Designing a nanobody against an Acinetobacter YrhB domain protein

The nanobody covers a mixed surface on this YrhB domain-containing protein from Acinetobacter: exposed strands, neighboring helices and loops, and the C-terminal tail. All structures and binding effects here are computed, with none measured at the bench.

Target: MSITFDVAKSMVEEELTKVSNENGEECIIASIKEYSDKGWAFSYNTKNFLIDKKLAHALAGNIPIFVSKSGDLNYVSVQDSKNQGDYKILYEINN

Starting nanobody: QVQLVESGGGSVQAGGSLRLSCAASGSTISTYLMAWFRQAPGKGREGVAVIDDGTLYADAVKGRFTISQDNAKNTLYLQMNSLKPEDTAMYYCAATEIDEDESDLRRNFNLEYWGQGTQVTVSS

This is the structural model for those sequences.
Amino acid sequence: MSITFDVAKSMVEEELTKVSNENGEECIIASIKEYSDKGWAFSYNTKNFLIDKKLAHALAGNIPIFVSKSGDLNYVSVQDSKNQGDYKILYEINN
Amino acid sequence: QVQLVESGGGSVQAGGSLRLSCAASGSTISTYLMAWFRQAPGKGREGVAVIDDGTLYADAVKGRFTISQDNAKNTLYLQMNSLKPEDTAMYYCAATEIDEDESDLRRNFNLEYWGQGTQVTVSS
Repeated sequence: MSITFDVAKSMVEEELTKVSNENGEECIIASIKEYSDKGWAFSYNTKNFLIDKKLAHALAGNIPIFVSKSGDLNYVSVQDSKNQGDYKILYEINN
Repeated sequence: QVQLVESGGGSVQAGGSLRLSCAASGSTISTYLMAWFRQAPGKGREGVAVIDDGTLYADAVKGRFTISQDNAKNTLYLQMNSLKPEDTAMYYCAATEIDEDESDLRRNFNLEYWGQGTQVTVSS
């Protein structure tokens, strides 16, 4: 049973609402990588940093969110994401 | 990967200057995005300066702090002038490899490697 990209993205947007509330400012998706049959890695940071370049607002512990094709959402480090194999970039903010 | 060790912290009166160093080993920093973060007591870490192809500074330090690196010495620097009490914090060197497949790692800004920090205390 595999979920669609649109479902995965909706799950991440809901998770980022929680992250935004915890940080007290809006967090948005910075990039999305698709790992073949495995899932998607979503990188994020604050809107103030990503759009307005306010460096003091940049998150430093913002481990990417990985959503598997089976619909599991987990925080997966960049180093651990390299174990997922090859990927293609679906989205980069400001690109 | 890379190991990062900060030095150059200390106590100084307001208006003074300090130069922080971050010695890197294990990899050359020329292929990394390098940054300084700081953390005041009871607050979260905040970005101070970033260097890769260009530089970016937090508004609070623009015109007072300068980030630079010496690739021959594999060392990142932060020159801090006109120091203020609100600059008091633990200062951390941080880095992540530049991935040619990503157009701007600052958009992700997931810094993989961190030093243990060096304390800067600015008294009024």

Numbering runs sequentially along each chain, not by an antibody scheme. Initially, the binder's CDR2 sits against target K54 and L55, its framework against target A56 and A60, and CDR3 supplies the rest. Each round modifies the working design, meaning the best so far, and is compared with it.

In round 1, D101E with Y113V in CDR3 likely leaves complex formation unaffected. Either acid at 101 only grazes target Y87, I89 and E92. Valine gives up the tyrosine's hydrogen bond to target Q79, at no evident net cost. Neither is kept.

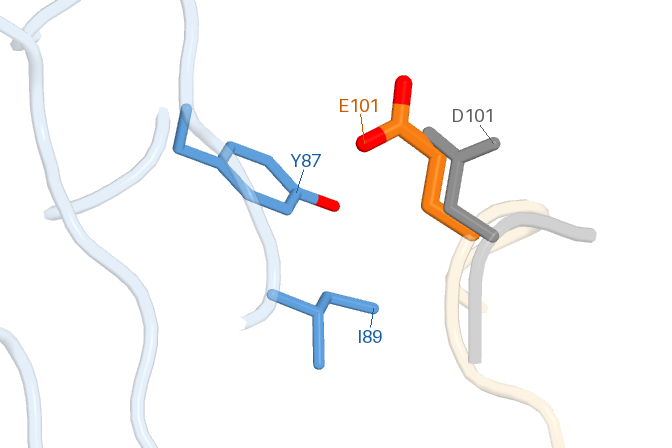
D101E near target Y87 and I89, with the old side chain gray, the new one orange and target residues blue. Dashes in these pictures mark polar contacts in a single prediction; the text counts only contacts that most of the models share.

A quick pass on round 2, L56G in CDR2 with F109Y, suggests weaker predicted binding. Glycine nearly loses contact with target L55. F109 rests against target F49, L55 and A58, while tyrosine keeps only F49 and adds a backbone hydrogen bond to N62. Thinner nonpolar contact may explain the drop, and both are discarded.

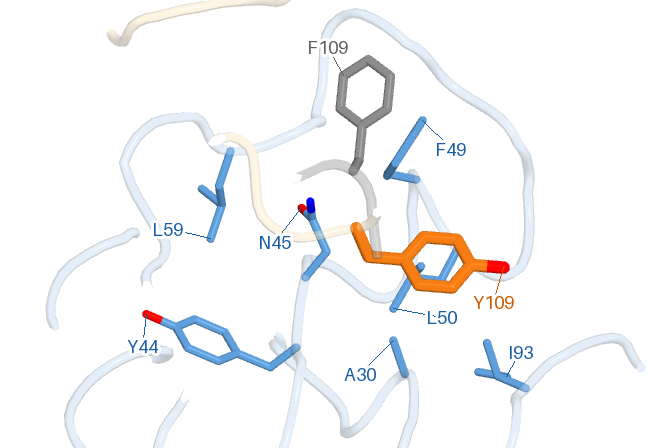
F109Y among target residues including N45, F49 and L50.

Given D101L and S103T in round 3, the binder is predicted to bind better. Leucine settles against target Y87 and I89, a greasy surface the aspartate hardly reached. Threonine preserves the serine's hydrogen bonds to target E92 and adds one to N95. Either could be responsible, and both enter the working design.

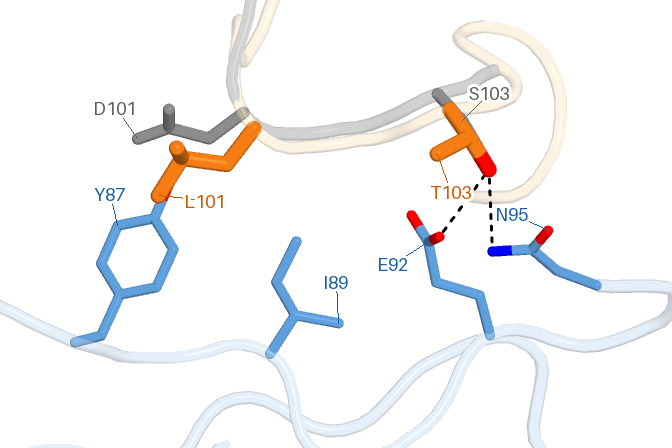
D101L and S103T with target Y87, I89, E92 and N95.

Round 4's E102L with L105I is predicted to favor complex formation. Position 102 trades a salt bridge with target K33 for packing against K33, I89 and E92, plausibly extending the nonpolar patch beside binder L101. I105 just brushes target F49 and K53, where leucine had no stable contact. Both carry forward.

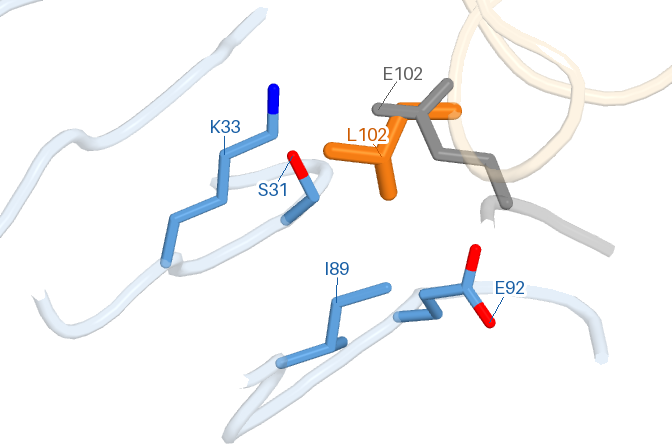
E102L with target S31, K33, I89 and E92.

In round 5, L56A with N110T seems binding-neutral in the model. Alanine retains little contact with target L55, while position 110 shifts from target N62 to P64 and V78. The effects may be small or may cancel, and the working design stands.

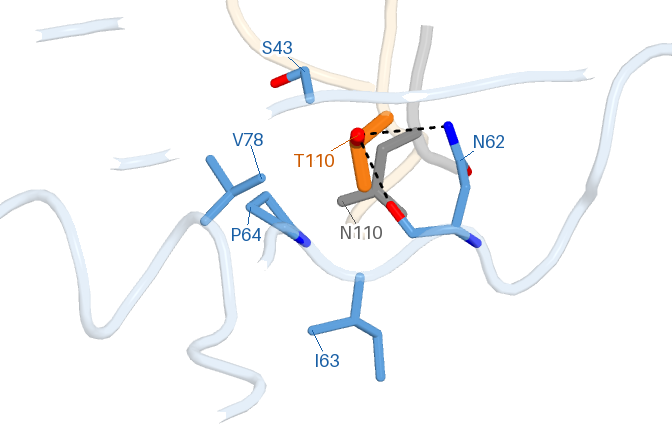
N110T near target N62, P64 and V78.

With Y57S and E97S in round 6, the binder is expected to bind much worse. Serine at 97 loses the salt bridge to target K82, and binder D99 loses its bridge to target K33. Position 57 scarcely meets target L55 either way, though the tyrosine could support the binder's own structure. Both are dropped.

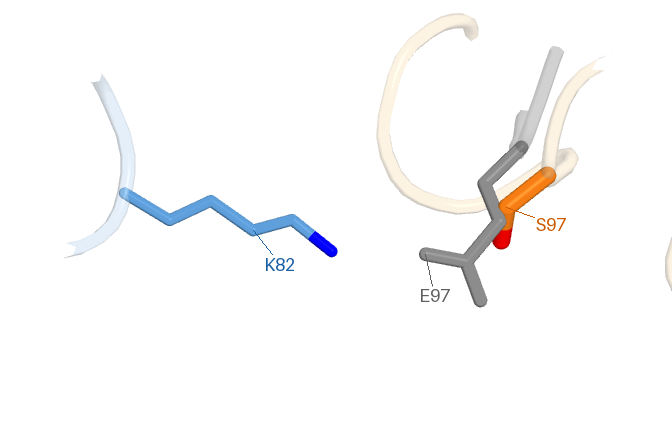
E97S and target K82.

F109G, alone in round 7, is computed to disfavor complex formation strongly and is rejected. Glycine makes backbone hydrogen bonds to target N45 and N62, but the ring's contacts with F49, L55 and A58 vanish. Backbone bonding apparently cannot replace that hydrophobic bulk.

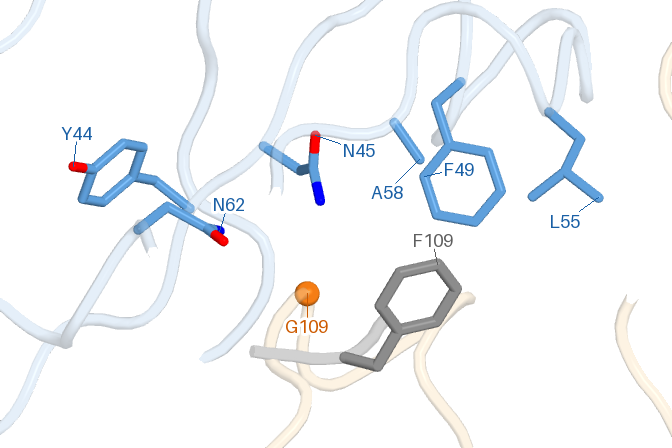
F109G with target N45, F49, L55, A58 and N62.

Round 8, L101D with F109L, looks binding-neutral by prediction. The restored aspartate exchanges contact with target I89 for packing and a hydrogen bond with Y87. Leucine at 109 still reaches target F49, suggesting that an aromatic ring is optional there. The working design keeps L101 and F109.

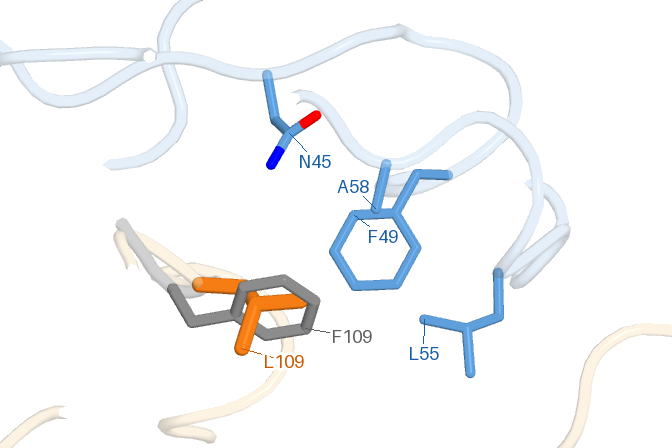
F109L with target N45, F49, L55 and A58.

Give the binder N108A in round 9 and it is predicted to bind better. The asparagine touches target A30 and L50 and hydrogen bonds to S43, N45 and the Y44 backbone, whereas alanine only skims S31 and S43. However, binder R107 and D104 gain backbone hydrogen bonds to target S31 and E92, respectively. Perhaps the smaller residue lets the loop seat more comfortably. A108 is kept.

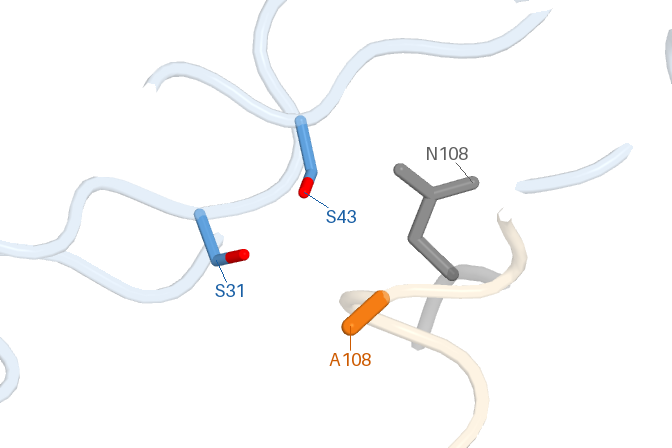
N108A near target S31 and S43, with the old binder laid onto the new pose.

In round 10, A58I in CDR2 is predicted to disfavor complex formation strongly. Isoleucine adds target L55 to the existing A56 contact, but binder D59 loses its salt bridge to target K54, and binder R106 ends up near the like-charged target K53. The extra bulk may shift the binder, so alanine stays.

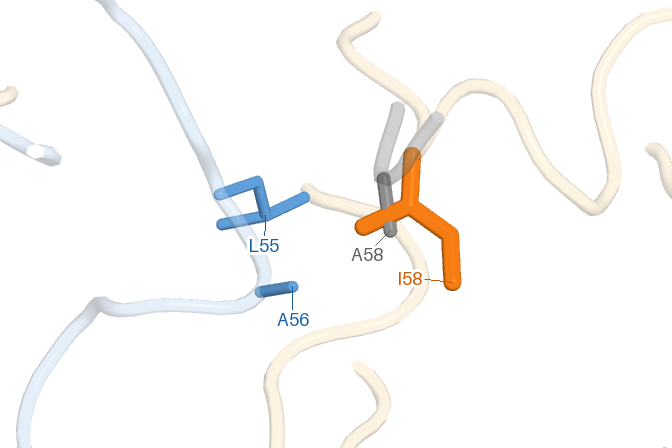
A58I with target L55 and A56.

Round 11's L101Y seems to hurt predicted binding badly. Tyrosine keeps target Y87 but loses I89, and binder D99 also stops resting on Y87. Since the smaller aspartate appeared tolerable in round 8, crowding by the ring is a likelier cause than the lost I89 contact. Leucine stays.

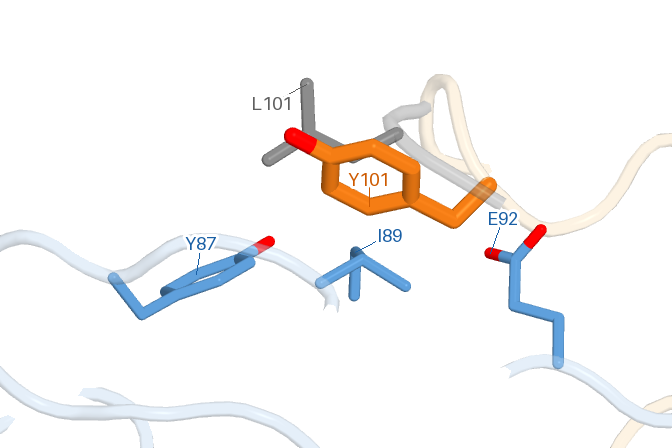
L101Y with target Y87, I89 and E92.

With D104Y and L111F in round 12, the binder is predicted to bind worse. Tyrosine keeps the backbone bond to target E92 and adds packing on E92 and N94, while position 111 remains marginal near target A60. Binder R107 loses its hydrogen bonds to target S31 and I93, which may outweigh the gains. Neither is kept.

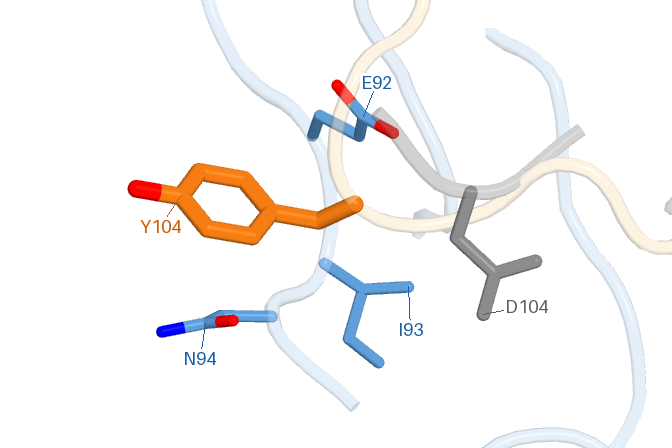
D104Y with target E92, I93 and N94.

L56F with E97K, in round 13, is expected to weaken complex formation sharply. Phenylalanine reaches target K53 as well as L55, and binder R106 again approaches K53. Lysine at 97 loses the salt bridge to target K82 and puts a positive charge where a negative one paired well. Either could do the damage, and both are discarded.

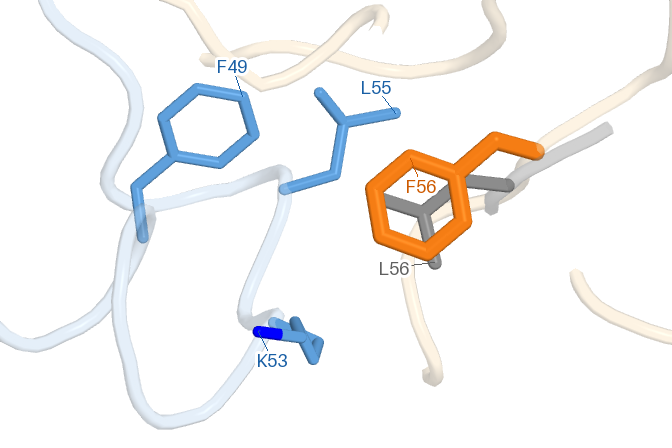
L56F with target F49, K53 and L55.

For round 14, F109S with N110Q seems to cut predicted binding steeply. Serine, like glycine, keeps only backbone bonds and leaves target F49 and A58 without its cover. Glutamine stays against target P64 and V78 but loses the hydrogen bonds N110 now makes to S43 and N62. The missing ring is a plausible cause, and neither is kept.

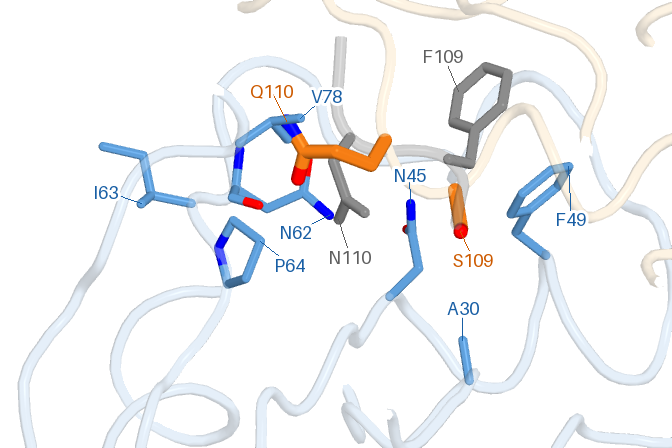
F109S and N110Q with target residues including F49, N62, P64 and V78.

If the binder gets Y57D and L102S in round 15, it is expected to bind worse. Serine hydrogen bonds to target E92, but positions 102 and 101 both lose contact with target I89, apparently undoing the nonpolar patch. Position 57 remains at the fringe of target L55, so contacts say little about its share. Both are dropped.

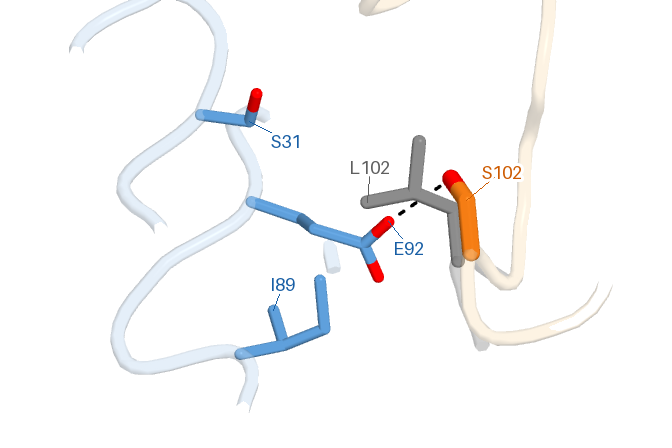
L102S with target S31, I89 and E92.

N110V in round 16 likely makes no real difference to complex formation. Valine keeps the packing against target P64 and V78 without the hydrogen bonds to S43 and N62, suggesting those bonds are replaceable. The working design retains asparagine.

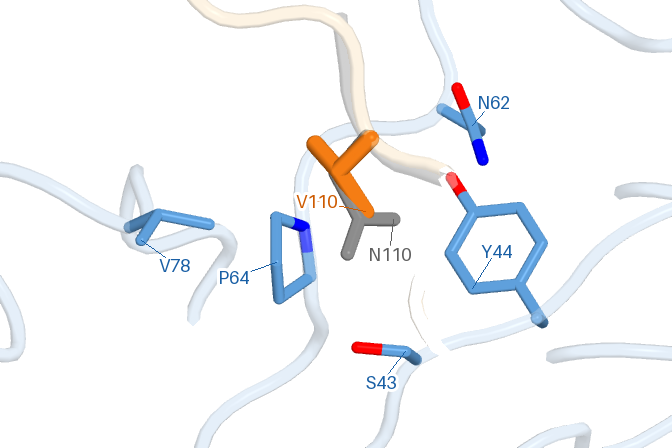
N110V with target S43, N62, P64 and V78.

Round 17, Y57E with A58V, seems very damaging to predicted binding. Glutamate makes no lasting target contact. Valine echoes isoleucine: it adds target L55, binder D59 loses target K54, and binder R106 nears target K53. That repeat points toward crowding at 58, though Y57E may contribute. Neither carries forward.

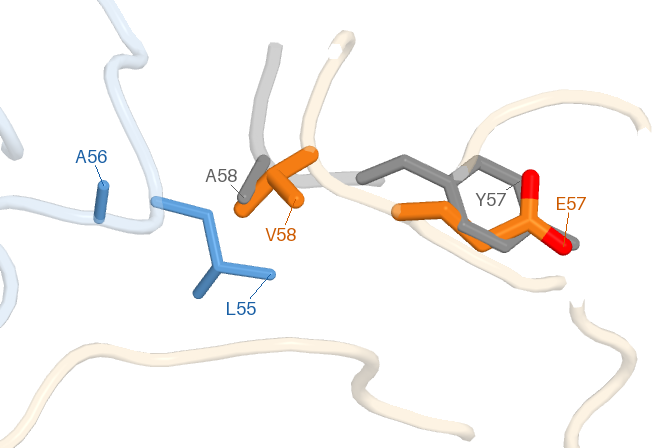
A58V and Y57E with target L55 and A56.

Given N110R in round 18, the binder is predicted to bind far worse. Arginine still lies against target P64 and V78 but brings its charge close to target K33. Valine lost the same hydrogen bonds harmlessly, so repulsion or excess length is the likelier explanation. It is rejected.

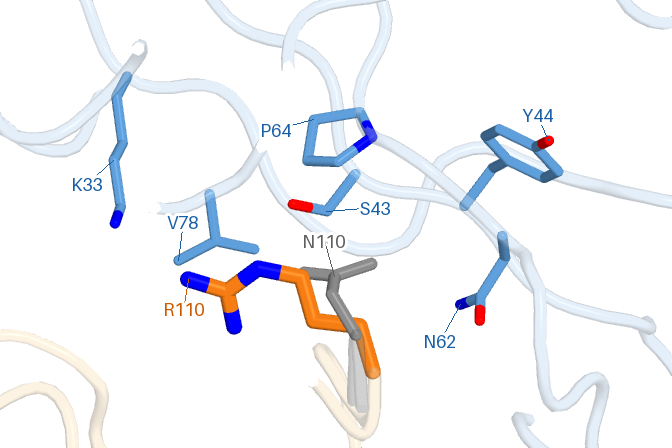
N110R with target residues including K33, P64 and V78.

The best design overall is the one from round 9, carrying D101L, E102L, S103T, L105I and N108A. It is predicted to bind far better than the start, with a confidently modelled interface.

Final nanobody: QVQLVESGGGSVQAGGSLRLSCAASGSTISTYLMAWFRQAPGKGREGVAVIDDGTLYADAVKGRFTISQDNAKNTLYLQMNSLKPEDTAMYYCAATEIDELLTDIRRAFNLEYWGQGTQVTVSS

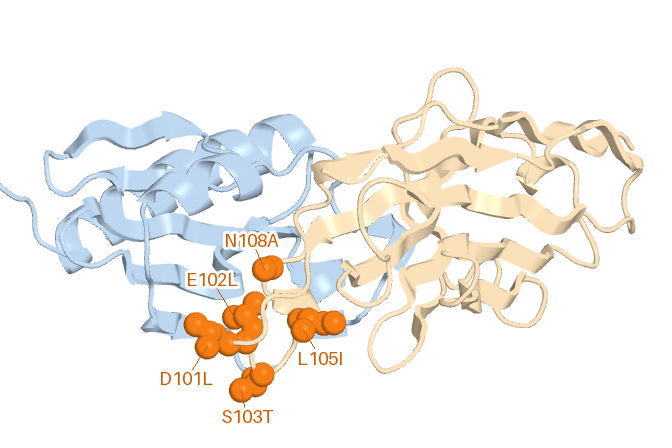
The final complex, with the target pale blue, the binder pale orange and side chains that differ from the start as orange spheres.

For this target, the predictions favor a CDR3 that covers two nonpolar patches. Binder 109 needs a sizeable hydrophobe against target F49, with phenylalanine or apparently leucine serving. Leucines at binder 101 and 102 suit target Y87 and I89, although both arrived with other substitutions and aspartate seems tolerable at 101. Around these, the favored design has threonine at 103 bonding to target E92, alanine at 108, and R107 holding target S31 and I93. Binder 110 suits a compact, uncharged residue against target P64 and V78.

The predictions also favor keeping binder D59, E97 and D99 opposite target K54, K82 and K33, though none was changed alone. Binder Y57 is worth retaining too, since every pair that replaced it fared worse. They argue against larger side chains at binder 58, tyrosine at 101, tiny residues at 109, and positive charge near the target's lysines.